Reshaping a nanobody against an AIG2-like gamma-glutamyl cyclotransferase

The surface covered by this nanobody consisted of a short helix, the edge of a neighbouring strand, and a nearby helix and loop from later in the chain. It belonged to an AIG2-like gamma-glutamyl cyclotransferase from Gammaproteobacteria. All structures here were modelled, and every effect on binding was predicted by scoring those models rather than measured.

Target sequence: MNWYFAYGSNMNPARMQARGMTVLEALSGHLPGYSLCFNKRAADRAPGRAYANIRHQREGRVEGVLYRLADAGEIAKLDHFEGTPIYYSRECLPIVAAHGVQPAWVYIANPAFREEGLLPSADYLAHLLAGRELLSEAYWSTLAAWSVHPD

Starting nanobody: EVQLLESGGGEVQPGGSLRLSCAASGFPLYDYISSWYRQAPGKQREWVSTIEKSGGIFYAESVKGRFTISRDNAKNTLYLQMSSLRAEDTAVYYCATLLTTRRTRDSVRFEQYWGQGTLVTVKP

A model of the two together, with the target as the first chain:
């Protein structure tokens, strides 16, 4: 499978490039039945801060960027940066895009590394905001208004 | 038609400064994501810094606080101001631009263009 759905900092194509990913195309996509949260605990050097995650929510909807990767082997490069299988697990989920439902890789934080009450840093959130071209205006505005850790 | 030409590399003492320039031709630099990368001998190319179309700026942790990326739209030129240089900053520095073409309302295609690089050597 060469499709990857990014809902966090990898919505920024510059981040994908920095991680050595060969991306051919990006599409708007969404995942019904989930909601975005910031409950993946950051490393010890960033107390109180969190990274993006998704959780089940019956009426929820997560928007993101659906990337077409150069080949099926490309996703393994991201496993290193996501700390898979320790911090995030990679799952195949049905992403809704303009061409229909597309099975794609999605990273979900493992339960041992989830913590409530945390906030993303402004620098981290800026990576999500960089996905603007492929997000709905309403969804992007919700991200832009998200509370951030004061640093 | 698309061309990126780096300049400003050279030898410098530890703690010194250099300014790299990347002159773009064939496209307006401000419409695209522009980045600096570097490659040390025997290592993989690594990302250094990015300036986005909207002006958002990001740095690799190893250079944050020491390097400054900027863009002069009138000159169609990208810059990297490097200060507090260290031996580990020795590398060939590349300018890169990610051209995005909207295919539909819901999709974009990527093409990346690279310069030929400029060598920065920080003496031991």
């Amino acid at each position: 499978m060469n499709w990857y759905f990014a809902y966090g900092s990898n919505m920024n194509p510059a981040r994908m490039q920095a991680r050595g990913m060969t991306v051919l195309e990006a599409l708007s996509g969404h995942l019904p039945g989930y909601s975005l949260c910031f409950n993946k605990r950051a490393a010890d050097r960033a107390p109180g801060r969190a990274y993006a995650n998704i959780r089940h929510q019956r009426e929820g909807r997560v928007e993101g960027v659906l990337y077409r990767l150069a080949d099926a082997g490309e996703i393994a490069k991201l496993d290193h940066f996501e700390g898979t299988p320790i911090y995030y697990s990679r799952e195949c989920l049905p992403i809704v895009a303009a061409h229909g439902v597309q099975p794609a890789w999605v990273y979900i934080a493992n339960p041992a590394f989830r913590e409530e009450g945390l906030l993303p840093s402004a620098d981290y959130l800026a990576h999500l905001l960089a996905g603007r071209e492929l997000l709905s205006e309403a969804y992007w505005s919700t991200l832009a208004a998200w509370s951030v850790h004061p640093d | 038609e698309v061309q990126l030409l780096e300049s400003g590399g050279g030898e410098v003492q530890p703690g010194g400064s250099l300014r790299l320039s990347c002159a773009a031709s064939g496209f307006p630099l401000y419409d695209y994501i522009s980045s600096w990368y570097r490659q040390a001998p025997g290592k993989q190319r690594e990302w250094v810094s990015t300036i986005e179309k909207s002006g958002g700026i990001f740095y690799a942790e190893s250079v944050k606080g020491r390097f400054t990326i900027s863009r002069d739209n009138a000159k169609n030129t990208l810059y990297l101001q490097m200060s507090s240089l260290r031996a580990e900053d020795t590398a060939v520095y590349y300018c890169a631009t990610l051209l995005t073409t909207r295919r539909t309302r819901d999709s974009v295609r990527f093409e990346q263009y690279w310069g030929q690089g400029t060598l920065v050597t920080v003496k031991p």

Residues are numbered sequentially along each chain, not by an antibody scheme. In the starting model, the binder's CDR3 loop ran along the target's strand, with Asp106 and Val108 making backbone hydrogen bonds to target Ser28 and Ala26, respectively. Binder Ile33 and Trp47 rested on the short helix, while in CDR2, Glu52 reached target Asn12 and Phe58 met target His127. Each variant made one swap in the current lead, which at first was this starting design.

Aspartate in place of Leu98, in CDR3, gave a predicted loss. The leucine had rested against Gln17 on the target's short helix, and the variant could not be placed on the target with confidence. A likely reason was that a carboxylate is costly to strip of water, making it a poor substitute for a hydrocarbon at a packing site.

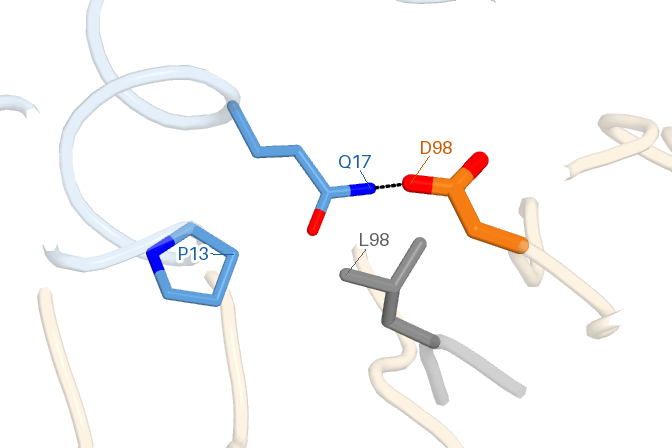
Aspartate in place of binder Leu98 near target Pro13 and Gln17, with the old side chain gray, the new one orange and the target's residues blue. In every panel, a dashed line is a polar contact in that particular model; the text counts only contacts that most of the models share.

Aspartate in place of Arg103, further along CDR3, scored below the current lead. The arginine had only grazed target Glu25, and the variant had no reliable docked arrangement. A negative charge near that glutamate may have been repelled, but so light a contact did not settle the cause.

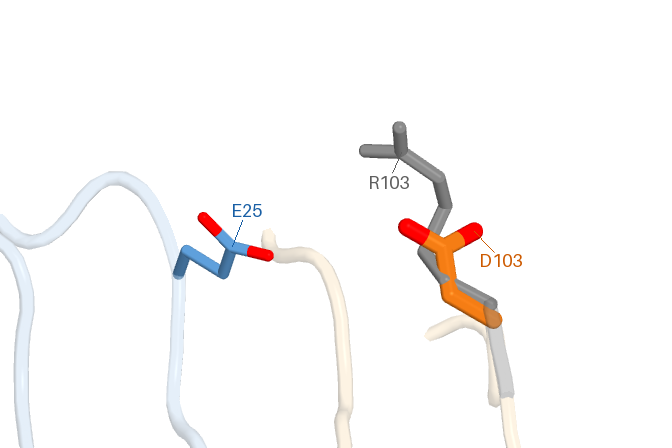
Aspartate in place of binder Arg103, shown with target Glu25.

With valine in place of Phe110 came a large predicted loss. This CDR3 ring had lain between the target's helix and strand, against Pro13, Val23, Glu25, Ala26 and Tyr67. Modelling gave no trustworthy complex for the variant. Valine is also hydrophobic, but it was probably too short to span that patch.

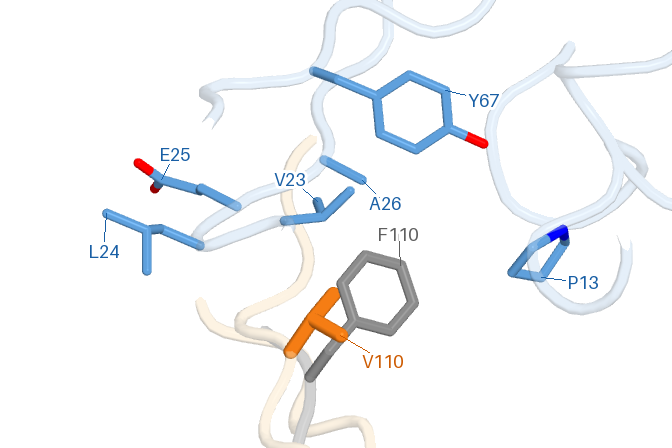
Valine in place of binder Phe110, among target Pro13, Val23, Leu24, Glu25, Ala26 and Tyr67.

Asparagine in place of Ser107 scored far below the current lead. The serine had sat against target Leu27, between the two CDR3 residues that paired with the strand. The variant's position on the target was uncertain, so I could only infer that the larger amide crowded this close approach or altered the loop's shape.

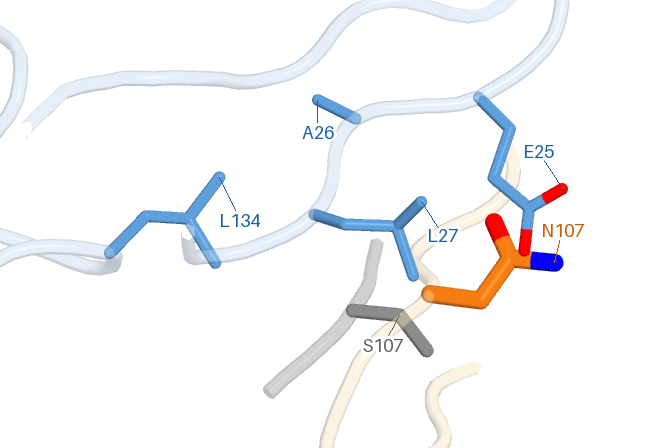
Asparagine in place of binder Ser107, overlaid on the earlier design's pose beside target Glu25, Ala26, Leu27 and Leu134.

Tyrosine in place of Val108, the next CDR3 residue, produced a predicted gain. The backbone hydrogen bond to target Ala26 remained, and the ring now reached target Leu134, while binder Arg109 picked up a contact with target Glu25. The longer side chain seemed to cover hydrophobic surface that valine had missed, without disturbing the strand pairing. This variant became the current lead.

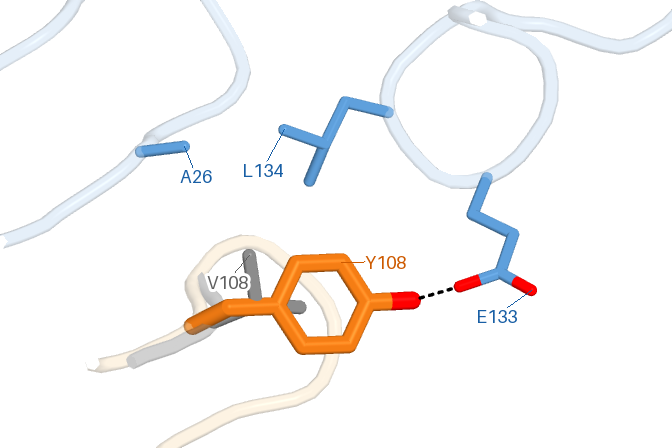
Tyrosine in place of binder Val108, with target Ala26, Glu133 and Leu134.

Aspartate in place of Glu52, in CDR2, scored above that lead. The glutamate had hydrogen-bonded to target Asn12, whereas the aspartate only brushed target Asn12 and Ala14, so the contacts did not explain the gain. Possibly the same charge on a shorter side chain fitted more easily at the start of the helix. Asp52 was carried forward with Tyr108.

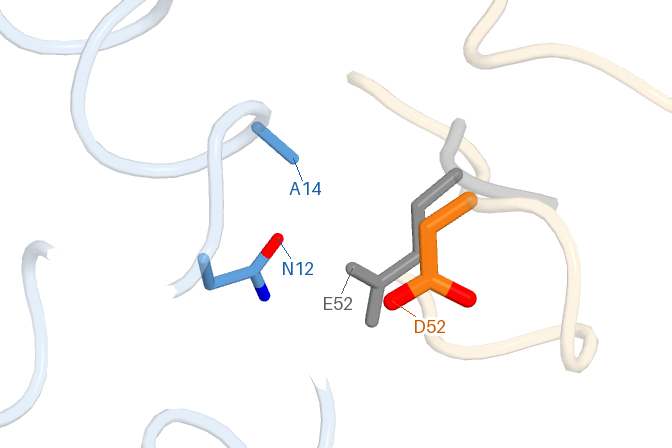
Aspartate in place of binder Glu52, next to target Asn12 and Ala14.

Glutamine in place of Phe58, also in CDR2, brought a predicted gain. In the current lead, the ring had leaned on target Ala14 and His127. The glutamine instead hydrogen-bonded to the backbone of Ala14 and to target Arg15, and lay against that arginine. Binder Asp52 also formed a hydrogen bond to target Asn12. An amide can both donate and accept hydrogen bonds, which probably suited the polar groups of this helix better than a ring did. The lead now carried Asp52, Gln58 and Tyr108.

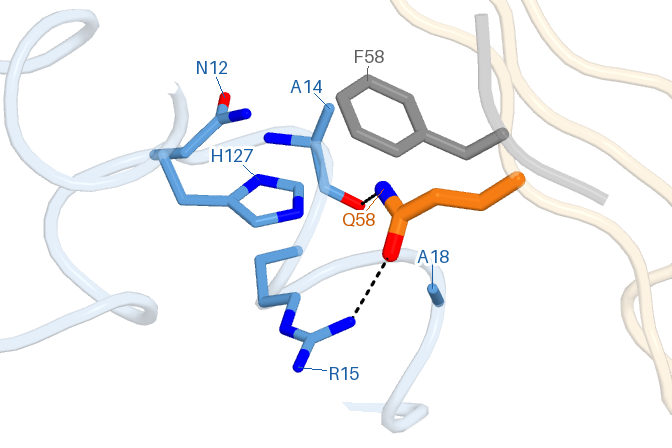
Glutamine in place of binder Phe58, with target Asn12, Ala14, Arg15, Ala18 and His127.

Glutamine in place of Phe110 scored far below the current lead. It preserved the backbone hydrogen bond that the lead's phenylalanine made to target Leu24, but the ring's broad packing shrank to a contact with target Val23. Over in CDR2, Asp52 lost its bond to target Asn12, and Gln58 came away from target Arg15. Together with the valine result, this suggested that the site needed a large, flat, nonpolar side chain and that backbone pairing alone was not enough.

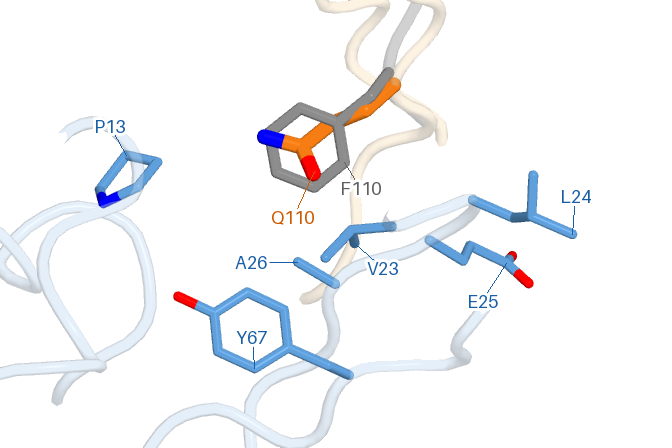
Glutamine in place of binder Phe110, with target Pro13, Tyr67 and the stretch from Val23 to Ala26.

Phenylalanine in place of Tyr108 led to a predicted loss. The new residue still paired with target Ala26 and touched target Leu134, but its other packing contact shifted from Ala26 to target Glu133. Hydrogen bonds present in the lead also disappeared, from binder Ser35, Asp52 and Gln58 to target Gln17, Asn12 and Arg15, respectively. No hydrogen bond had been seen for the tyrosine's hydroxyl, so its role may have been indirect, perhaps in seating the ring and the binder around it.

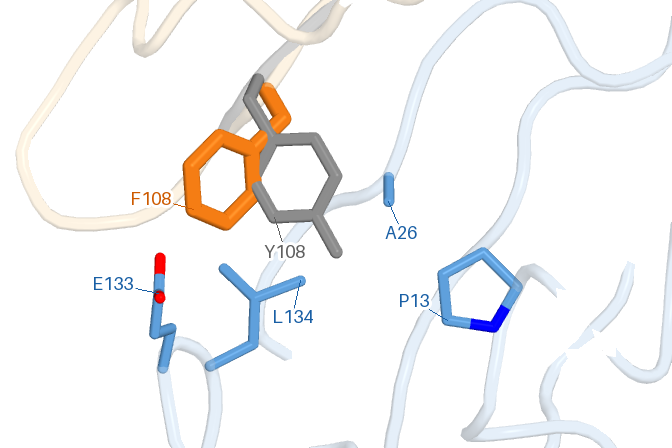
Phenylalanine in place of binder Tyr108, near target Pro13, Ala26, Glu133 and Leu134.

For glutamine in place of Ser35, in CDR1, the predicted loss was large. The serine had hydrogen-bonded to target Gln17, and no dependable pose emerged after the swap. Glutamine can make such bonds too, so size was the likelier problem, particularly as binder Leu98 and Gln112 already gathered around the same target side chain.

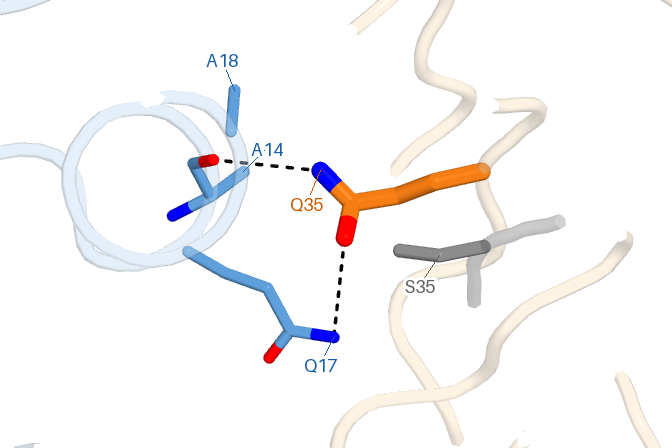
Glutamine in place of binder Ser35, shown with target Ala14, Gln17 and Ala18.

Asparagine in place of Asp106, in CDR3, left the score essentially unchanged. Both residues lay against target Ser28 and bonded to it backbone to backbone. That bond does not require a charged side chain, which may be why removing the charge mattered so little. The current lead kept its aspartate.

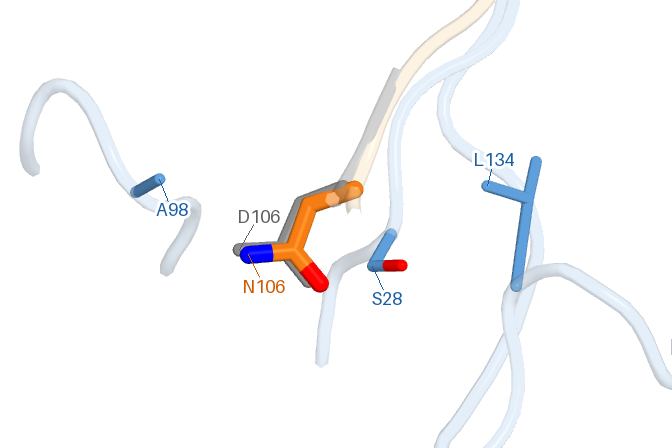
Asparagine in place of binder Asp106, with target Ser28, Ala98 and Leu134.

Tyrosine in place of Gln58 scored below the current lead. Its ring settled on target Ala14 and His127, as phenylalanine had, and it made a hydrogen bond to target Asn12. It gave up glutamine's bonds to the Ala14 backbone and to target Arg15. Both aromatics had now fallen short of glutamine, suggesting that those polar contacts were worth more than ring packing here.

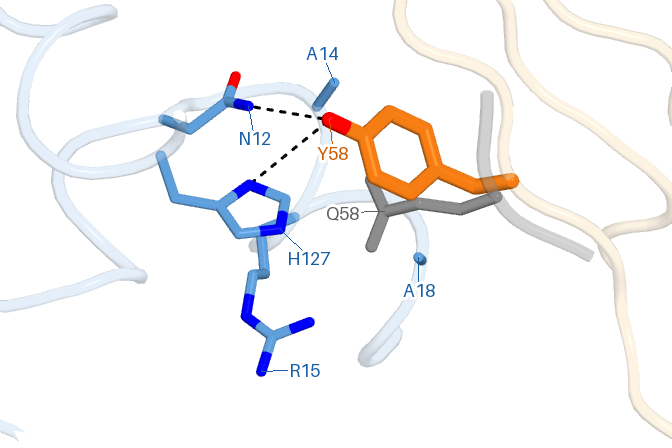
Tyrosine in place of binder Gln58, beside target Asn12, Ala14, Arg15, Ala18 and His127.

Phenylalanine in place of Ser107 caused a large predicted loss. Target Leu27, the serine's neighbour, might have seemed a natural partner for a hydrophobic ring, yet the variant found no convincing position on the target. With polar asparagine and nonpolar phenylalanine faring similarly, limited room looked a better explanation than polarity.

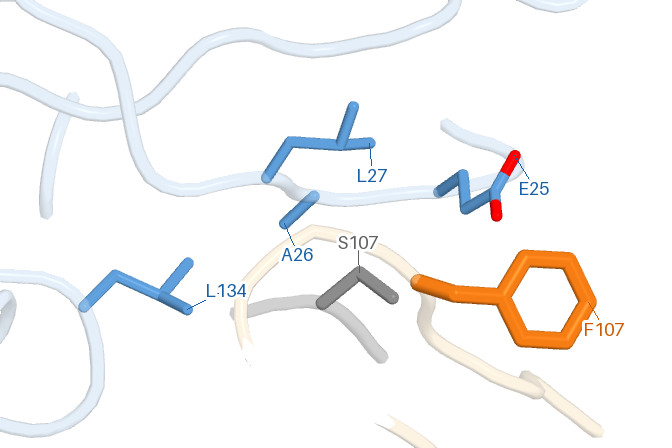
Phenylalanine in place of binder Ser107, superimposed on the earlier design's pose with target Glu25, Ala26, Leu27 and Leu134.

Arginine in place of Ser107 scored below the current lead. It kept the contact with target Leu27 and formed a salt bridge to target Glu25, as did binder Arg109, while binder Asp106 added a hydrogen bond to target Ser28. Against that, binder Asp52 and Gln58 lost their bonds to target Asn12 and Arg15. A flexible arginine could perhaps escape a tight space more easily than asparagine or phenylalanine, but its new contacts on the strand apparently came at the expense of those around the helix.

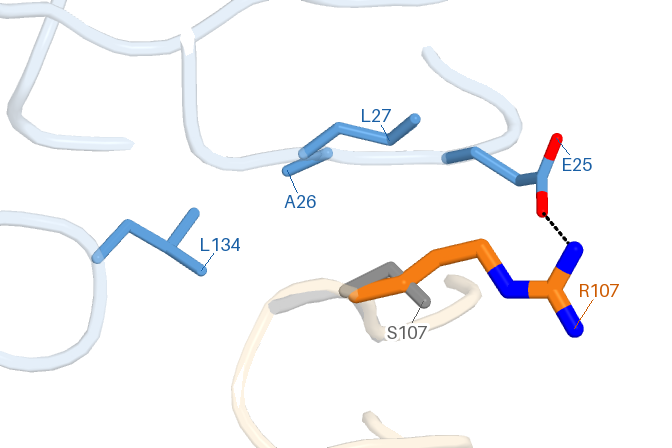
Arginine in place of binder Ser107, near target Glu25, Ala26, Leu27 and Leu134.

Histidine in place of Asp52 resulted in a large predicted loss. The aspartate had hydrogen-bonded to target Asn12, and the variant's complex was too uncertain to interpret. Histidine added bulk and removed the negative charge. Either could have mattered, though aspartate's advantage over glutamate was consistent with a preference for a short side chain.

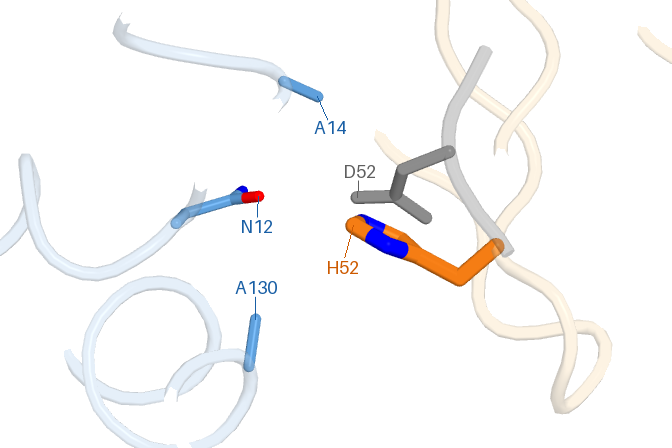
Histidine in place of binder Asp52, with target Asn12, Ala14 and Ala130.

The best design overall carried aspartate in place of Glu52, glutamine in place of Phe58 and tyrosine in place of Val108. It scored far above the starting nanobody, and its interface was predicted with confidence.

Final nanobody: EVQLLESGGGEVQPGGSLRLSCAASGFPLYDYISSWYRQAPGKQREWVSTIDKSGGIQYAESVKGRFTISRDNAKNTLYLQMSSLRAEDTAVYYCATLLTTRRTRDSYRFEQYWGQGTLVTVKP

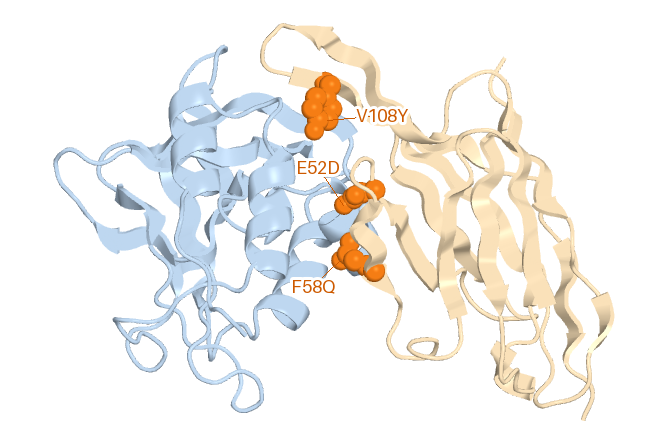
The whole final complex, with the target pale blue, the binder pale orange and the changed side chains, Asp52, Gln58 and Tyr108, as orange spheres.

The predictions favored a binder that held the target's strand and short helix together. Along the strand, CDR3 paired its backbone with target Leu24, Ala26 and Ser28. It scored best with a broad phenylalanine ring at 110, a tyrosine at 108 reaching target Leu134, and a small serine at 107, while 106 accepted aspartate or asparagine. Around the helix, the preference was for polar side chains of suitable length: aspartate at 52 for target Asn12, glutamine at 58 for target Ala14 and Arg15, and serine at 35 for target Gln17, which binder Leu98 also covered.

The predictions argued against enlarging binder positions 35, 52 or 107, giving up the ring at 110 or the hydroxyl at 108, placing an aromatic at 58, and introducing aspartate at 98 or 103. They also disfavored extra contacts along the strand when the hydrogen bonds around the helix were lost in exchange.